Engineer: The target is a DUF7673 domain-containing protein from Hyphomicrobiales, and the site spans several helices and nearby loops. The binder is an antibody Fv.

Target sequence: MDETTRAAFERLLTIARSDTGQSRRVADFILAWWNAMDLGGFDIADLFAVDEAIARDMATVFAYVASRPVAEYPEAYRTEIEDVIQQWRPDVWAKATEAV

Starting binder: VH: EVQLVESGGGLVQPDGSLRLSCAVSGYKGSVETFWNWIRQTPGKGLEWVASVDDDDNTSYNPSVKGRITISRDGSKNTFYLQMNSLRAEDTAVYYCAKLVSTVIGPAITVWGQGTLVTVSS VL: DIQLTQSPSSLSASVGDRVTITCRASKSPSDYPYNDANWYQQKPGRAPKLLIYATSKLQSGVPSRFSGSGSGTDFTLTISSLQPEDFATYYCQQEYDYRITFGQGTKVEIK

The two are predicted to dock like this:
């Protein structure tokens, strides 16, 4: 992951870990990359419902993902992403911890 | 809680056939689950053999492809391992095992106690 | 596809010792977000039991002296203060592309 994409992703991750209306939409974007099957997809129309800087950071990250020749995931941020899951998908997280 | 009990092990001749059963109790399908057969020998340790999920999708270790079939009964409380054309290297303790796949990641959470299959030489 | 190699294959240690077991994958399953190792304990005559999942998470009921770490192709199980009941064989395990792979095992003997 190049520095520009890493910086954009880290800004998005910080926003997703806060508790605003935009934070939920940013969380949806991050979790759609991580595991859309279990965590849900990202509604593209939400680009109209976030600040322009946030939408540009989403576009930066999406362009990076689109350019990968093989599937790639932000594994270095797993702890932070799990915090996002616990905050924005608490029922999914609870089922996972109960199952193990 | 979920419990798994193997049966059907025993002594079998080379090129013979044997069917193992795993009785499942206490299961309530709340997360993605895979039902597995895993075998163990002193020489190779633990070796995954086959899996079947709750939708009857199957996966096999390439080493057993064509000789071994995993299946479930219609009640979904029992799954099976049909072993044909048995060889000496198939001698092992066979475990059934429950794997769960969740947003935390996959893990084998429950094992049976095992059933011994001996292929005579 | 992916082979897991544990080191050492066996060891002998005293009660109270810190024990470290390593597991190395022949390649990283980079196309899957859950690049983890699970760890199982097996005592003689018994089925394996889950100790560590998701590389570092303790299964319920497992003593806190057990810990897991690692990333990429290298994973570690640590027992911080070995107890007599820890005599067992330990296996690492990965899941990739609907397949399950185990390490060859590490036998831990108490002096």
């Amino acid at each position: 992951m190049d520095e520009t994409t890493r910086a954009a992703f880290e800004r998005l991750l910080t926003i997703a870990r806060s508790d605003t209306g935009q934070s939920r939409r940013v969380a949806d974007f991050i979790l759609a990359w991580w595991n859309a099957m279990d965590l849900g997809g990202f509604d593209i129309a939400d680009l109209f419902a976030v600040d322009e800087a946030i939408a540009r950071d989403m576009a930066t990250v999406f362009a990076y993902v689109a350019s990968r020749p093989v599937a790639e995931y932000p594994e270095a941020y797993r702890t932070e992403i799990e915090d996002v899951i616990q905050q924005w998908r608490p029922d999914v997280w609870a089922k996972a911890t109960e199952a193990v | 809680e979920v419990q798994l009990v193997e049966s059907g092990g025993g002594l079998v001749q080379p090129d013979g056939s044997l069917r193992l059963s795993c009785a499942v109790s206490g299961y309530k399908g709340s997360v993605e689950t895979f039902w597995n057969w895993i075998r163990q020998t002193p020489g190779k340790g633990l070796e995954w053999v086959a899996s079947v999920d709750d939708d009857d999708n199957t996966s096999y270790n390439p080493s057993v492809k064509g000789r071994i079939t995993i299946s479930r009964d219609g009640s979904k409380n029992t799954f099976y391992l049909q072993m044909n054309s048995l060889r000496a290297e198939d001698t092992a303790v066979y475990y059934c095992a429950k794997l769960v796949s969740t947003v935390i990641g996959p893990a084998i959470t429950v094992w049976g106690q095992g059933t011994l299959v001996t292929v005579s030489s | 596809d992916i082979q897991l190699t544990q080191s050492p294959s066996s060891l002998s240690a005293s009660v109270g010792d810190r024990v470290t077991i390593t597991c190395r994958a022949s390649k990283s399953p980079s196309d899957y977000p859950y690049n983890d190792a699970n760890w199982y304990q097996q005592k003689p005559g018994r089925a394996p039991k889950l100790l560590i999942y998701a590389t570092s998470k303790l299964q319920s009921g497992v003593p806190s002296r057990f810990s897991g770490s690692g990333s990429g192709t290298d994973f570690t199980l640590t027992i911080s203060s070995l107890q007599p009941e820890d005599f067992a064989t330990y296996y690492c395990q990965q899941e990739y592309d609907y397949r399950i792979t185990f390490g060859q095992g590490t036998k831990v003997e108490i002096k």

Analyst: All the structures and binding outcomes here are computed predictions, not measurements. H: and L: mark the binder's heavy and light chains, and residues without a prefix belong to the target. Numbering runs sequentially along each chain.

Engineer: The first step is L:P33L, at a CDR-L1 proline resting against W34 and Y73. Does this variant hold on to the target more tightly?

Analyst: Seemingly not; its predicted grip stays similar. Leucine meets the same aromatic residues, so its extra bulk apparently adds little. The parent sequence, meaning the best so far, keeps proline.

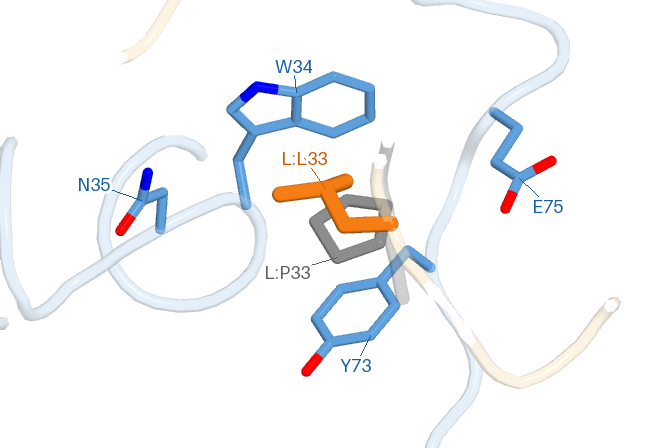
L:P33L near W34, N35, Y73 and E75, with the old side chain gray, the new one orange and target residues blue. These views use one predicted model apiece and draw its polar contacts as dashes; the text counts only contacts that most of the models share.

Engineer: L:Y32S replaces a tyrosine that only grazes Y73 and E75. Does it strengthen the hold?

Analyst: Yes, it strengthens predicted binding and enters the parent sequence. Serine makes the same faint contacts, so they don't explain the gain. Perhaps the loop settles more easily without a large, underused ring.

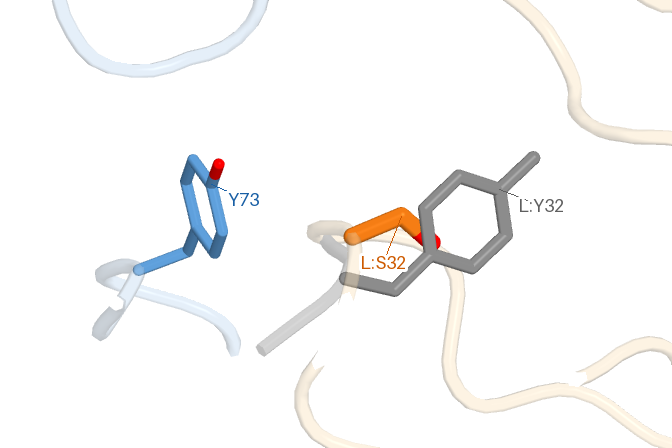
L:Y32S beside target Y73.

Engineer: H:S30 brushes K95, while L:Y34 lies against W34 and hydrogen-bonds to N35. Is the binder improved by H:S30R/L:Y34H?

Analyst: It appears not; predicted binding worsens sharply, and no reliable bound structure emerges. Arginine may repel K95, and the shorter histidine may miss N35, but their effects can't be separated.

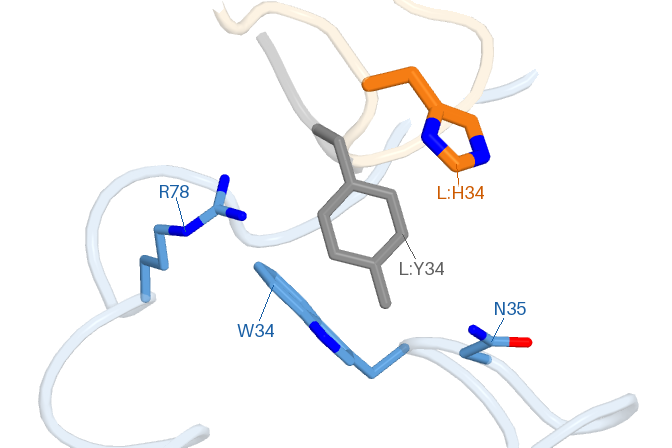
L:Y34H with target W34, N35 and R78.

Engineer: H:I104 sits against W93, A96 and T97, with its backbone hydrogen-bonded to R78. L:P29 skims E75, L:S32 skims Y73 and E75, and L:Y53 rests on target V100. Rate H:I104M/L:P29S/L:S32Y/L:Y53N: helps, hurts, or neutral?

Analyst: Hurts badly, by prediction. Methionine keeps the packing, but the R78 bond disappears. L:S29 and L:Y32 lose E75, and L:N53 hardly reaches target V100. Elsewhere, L:P33 no longer presses on W34, nor L:Q59 on target V100. These losses probably compound the cost of undoing the favorable serine.

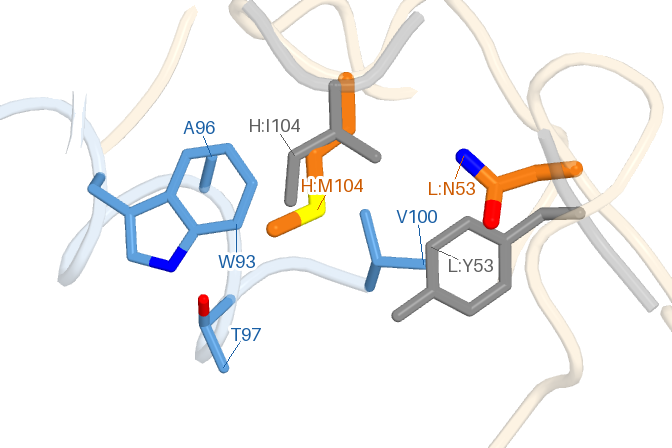
H:I104M/L:Y53N with target W93, A96, T97 and V100.

Engineer: H:V100A shortens a CDR-H3 valine in light contact with target A99 and V100. Does this variant hold on more tightly?

Analyst: Seemingly not; its modelled grip loosens. Alanine reaches only A99, which suggests that even the valine's marginal nonpolar contact is useful, or that it supports the loop.

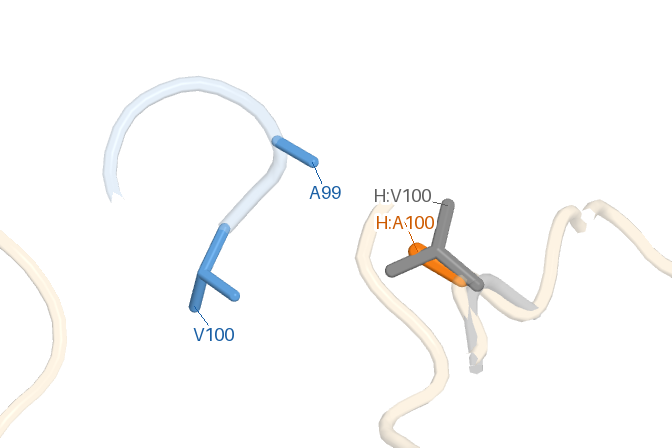
H:V100A beside target A99 and V100.

Engineer: H:I104D/L:Y34F/L:Y53W/L:Q59L changes the isoleucine against W93, the tyrosine bonded to N35, and the light-chain residues covering target V100. Does it strengthen binding?

Analyst: No, predicted binding gets much weaker, and the binder can't be placed with confidence. Plausibly, aspartate puts a charge on a largely nonpolar patch, while phenylalanine lacks the hydroxyl for N35. No single replacement can be blamed.

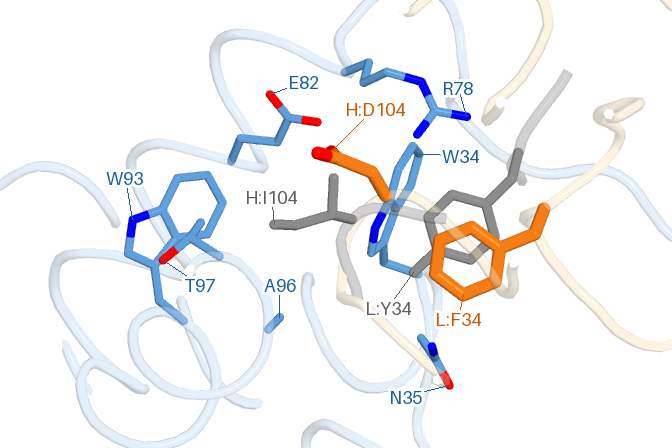
H:I104D/L:Y34F among target W34, N35, R78, E82, W93, A96 and T97.

Engineer: H:T102 rests on A96, L:S30 grazes A71 and Y73, L:D36 forms a salt bridge with R78, and L:Y53 covers target V100. Is the binder improved by H:T102F/L:S30I/L:D36L/L:Y53T?

Analyst: It appears not; computed binding is far worse, with no trustworthy complex to inspect. Leucine cannot form the salt bridge and phenylalanine might crowd A96, though these causes are only inferred.

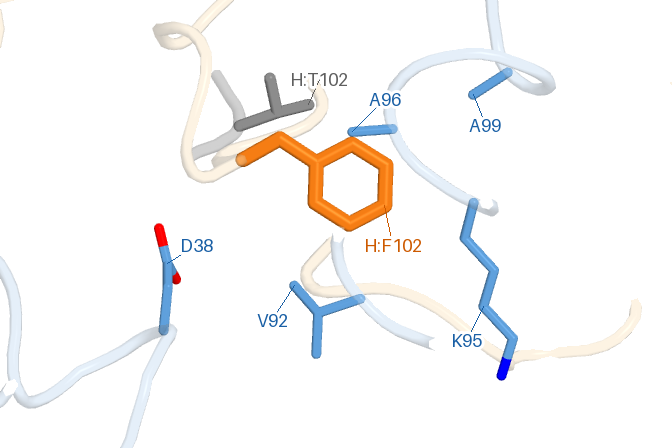
H:T102F with target D38, V92, K95, A96 and A99.

Engineer: H:T102I/L:S30K revisits the threonine on A96 and the serine near A71 and Y73. Does it help, hurt, or make no difference?

Analyst: It hurts predicted binding greatly. Isoleucine still lies on A96, and lysine brushes only A71. Such small contact changes don't account for so large a drop.

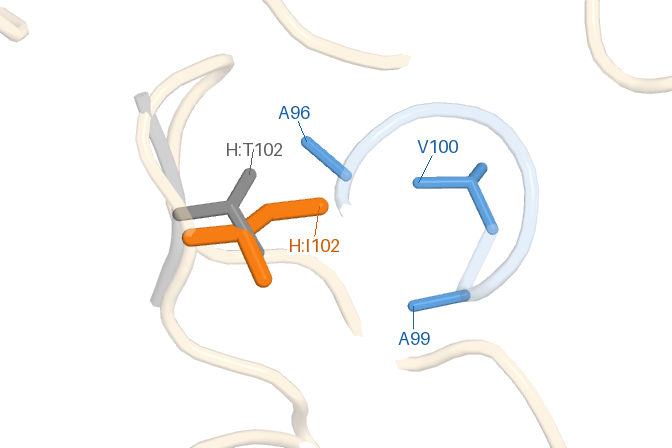
H:T102I near target A96, A99 and V100.

Engineer: H:V100F/H:I104L alters the valine skimming target A99 and V100, and the isoleucine on W93, A96 and T97. Does this variant grip more tightly?

Analyst: Seemingly not; its predicted grip loosens. Phenylalanine presses on A99, leucine preserves the packing and the R78 backbone bond, and L:Y34 gains contact with R78. However, H:V31 loses its packing against K95, so the large ring may be displacing a neighboring loop.

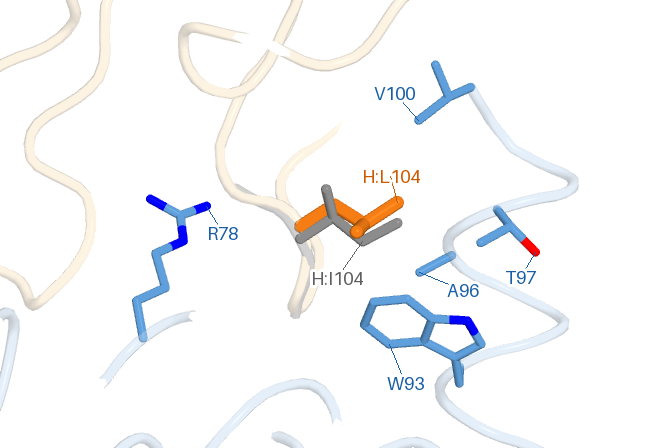
H:I104L with target R78, W93, A96, T97 and V100.

Engineer: H:V103 nestles among D38, L39, V92 and W93. L:P29 lightly touches E75, L:S32 grazes Y73 and E75, and L:A54 just reaches R78. Does H:V103M/L:P29M/L:S32Y/L:A54W strengthen the hold?

Analyst: No, expected binding is far weaker, and the bound arrangement is uncertain. Every replacement adds bulk, so crowding is plausible, and L:S32Y also reverses an earlier gain.

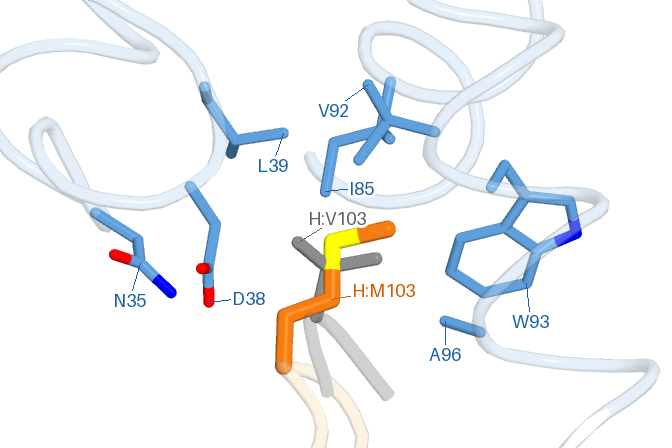
H:V103M among target N35, D38, L39, I85, V92, W93 and A96.

Engineer: L:P33W/L:A54W replaces the proline against W34 and Y73 and the alanine at the edge of R78. Is the binder improved?

Analyst: It appears not; predicted binding falls steeply, leaving no dependable structure. Both steps containing L:A54W end this way, hinting that there is little room near R78, although neither isolates it.

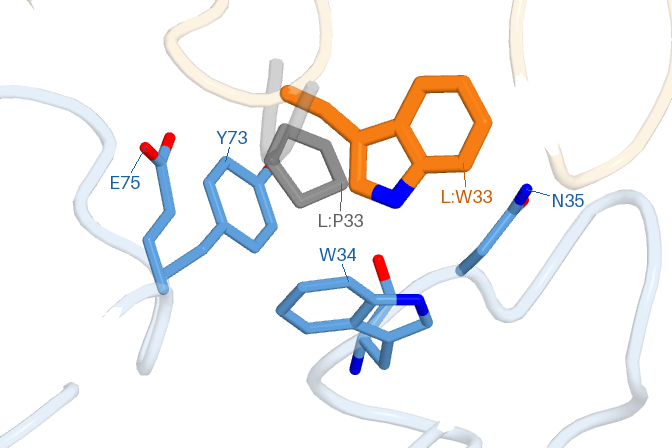
L:P33W beside target W34, N35, Y73 and E75.

Engineer: L:S32 brushes Y73 and E75, L:P33 meets W34 and Y73, L:D36 pairs with R78, and L:Y53 lies on target V100. Rate L:S32T/L:P33V/L:D36T/L:Y53L: helps, hurts, or neutral?

Analyst: Hurts, in the prediction. L:T32, L:V33 and L:L53 retain those contacts, and L:V33 adds a backbone hydrogen bond to R78. But the salt bridge goes, along with the H:I104 bond to R78 and the packing of L:Y34 on W34 and L:Q59 on target V100. The new bond probably can't repay those losses.

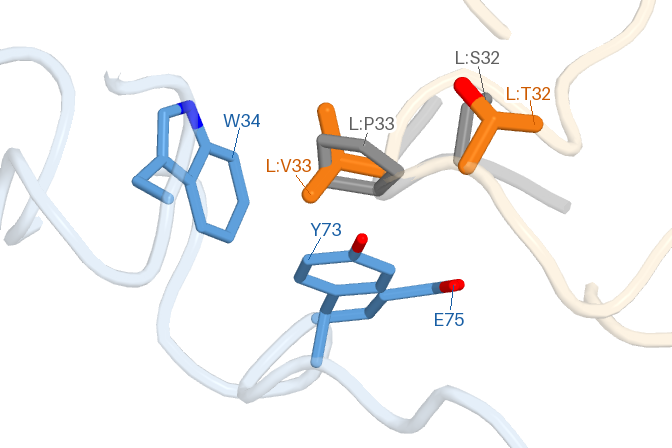
L:S32T/L:P33V with target W34, Y73 and E75.

Engineer: H:S30D/H:I104L changes the serine grazing K95 and the isoleucine that engages R78, W93, A96 and T97. Does this variant hold on more tightly?

Analyst: Seemingly yes; predicted binding improves, and both replacements join the parent sequence. Leucine keeps the R78 backbone bond and packs against W93 and A96, though not T97, while L:Y34 again gains R78. Aspartate only brushes K95, but their opposite charges may attract. Since leucine also appears in a losing pair with H:V100F, the accompanying replacement seems to matter.

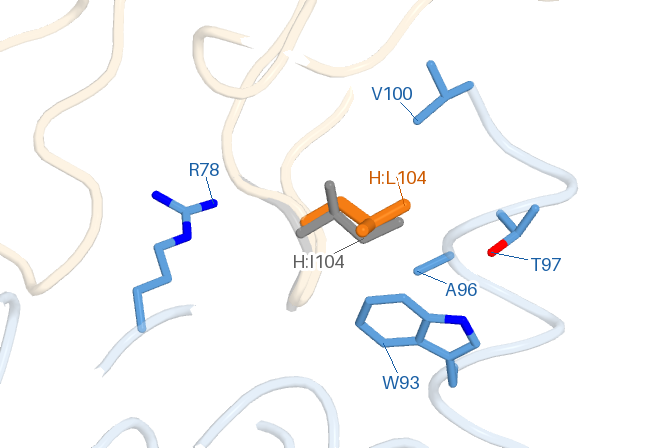
H:I104L among target R78, W93, A96, T97 and V100.

Engineer: H:N57 and H:A107 make no consistent target contact, H:T102 sits on A96, and L:Q59 rests on target V100. Does H:N57D/H:T102S/H:A107V/L:Q59K strengthen binding?

Analyst: Yes, modelled binding strengthens, and the parent sequence takes all four. L:K59 keeps the packing and adds a hydrogen bond to the backbone of target V100, which H:V107 now grazes. H:S102 stays on A96, and H:D57 still has no lasting contact. A firmer hold on the target's C-terminal end may explain the gain, but the credit belongs to the group.

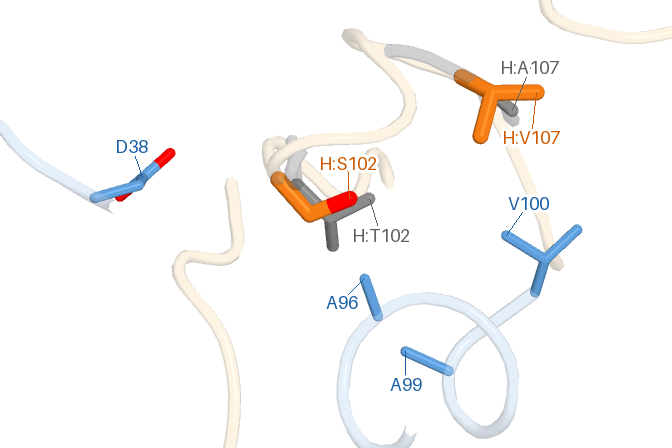
H:T102S/H:A107V near target D38, A96, A99 and V100.

Engineer: L:S32T/L:K57D alters the serine skimming Y73 and E75 and a CDR-L2 lysine salt-bridged to E82. Is the binder improved?

Analyst: It appears not; predicted binding worsens. Threonine keeps the faint contacts, but L:D57 disengages from the target, and H:E32 ends up near the similarly charged D38. Reversing the charge opposite E82 is the likeliest cause.

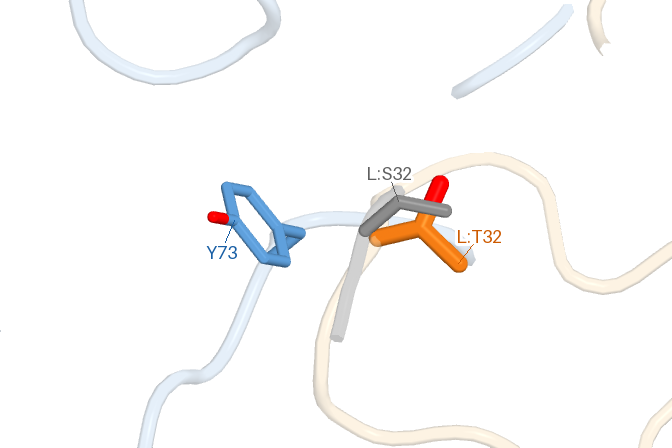
L:S32T beside target Y73.

Engineer: H:S102 lies on A96, H:T109 skims target A99 and V100, L:S30 brushes A71 and Y73, and L:Y53 covers target V100. How does H:S102K/H:T109V/L:S30G/L:Y53F rate?

Analyst: It hurts computed binding severely. Lysine leaves A96 and only grazes N35 and D38. Valine and phenylalanine both sit against target V100, and glycine keeps the light contacts. Losing A96 may matter most, as every larger residue at H:102 accompanies a steep drop. However, each of those steps also replaces L:S30.

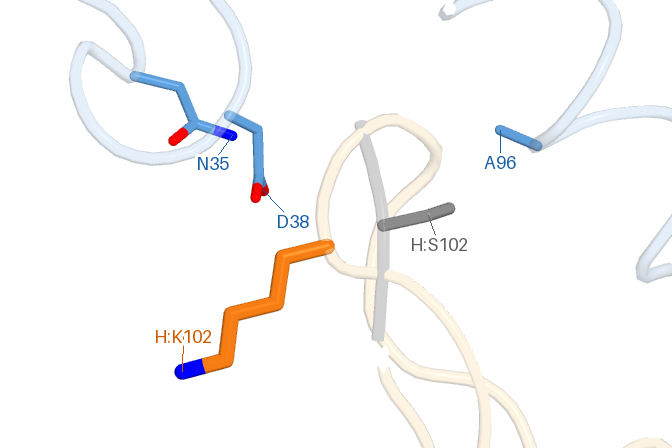
H:S102K with target N35, D38 and A96.

Engineer: Which design is best overall?

Analyst: The one carrying H:S30D/H:N57D/H:T102S/H:I104L/H:A107V/L:Y32S/L:Q59K. It is predicted to bind far better than the start, with a confidently modelled interface.

Final sequence: VH: EVQLVESGGGLVQPDGSLRLSCAVSGYKGDVETFWNWIRQTPGKGLEWVASVDDDDDTSYNPSVKGRITISRDGSKNTFYLQMNSLRAEDTAVYYCAKLVSSVLGPVITVWGQGTLVTVSS VL: DIQLTQSPSSLSASVGDRVTITCRASKSPSDSPYNDANWYQQKPGRAPKLLIYATSKLKSGVPSRFSGSGSGTDFTLTISSLQPEDFATYYCQQEYDYRITFGQGTKVEIK

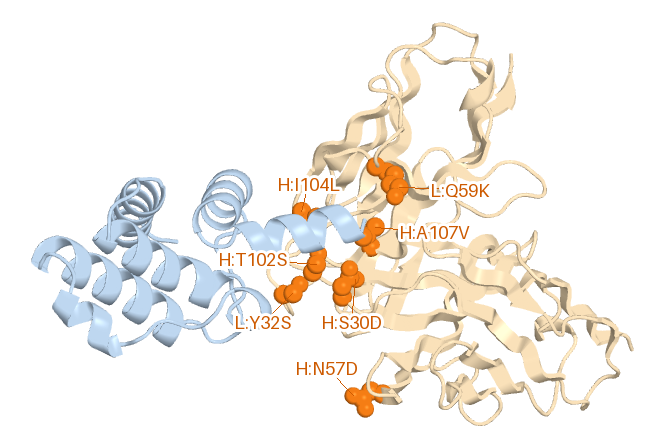
The final complex, with the target pale blue, the binder pale orange and side chains that differ from the start as orange spheres.

Engineer: What does this target want from a binder?

Analyst: The predictions favor medium-sized nonpolar side chains in CDR-H3: H:V100 on A99, H:V103 among D38, L39, V92 and W93, and H:L104 on W93, A96 and T97, with its backbone bonded to R78. A small residue at H:102 suits A96, while H:V31 in CDR-H1 covers K95 and A99.

In the light chain, they favor L:P33 or leucine against W34 and Y73, and L:Y34 hydrogen-bonding to W34 and N35. Charges should complement the target, with L:D36 opposite R78 and L:K57 opposite E82. L:Y53 and L:K59 hold target V100, and serine beats tyrosine at L:32.

They disfavor shrinking H:V100 to alanine. With less certainty, because those replacements come in groups, they also argue against breaking either salt bridge, replacing L:Y34 or L:Y53, putting a charge at H:104, and adding bulk at H:100, H:102, H:103 or L:54.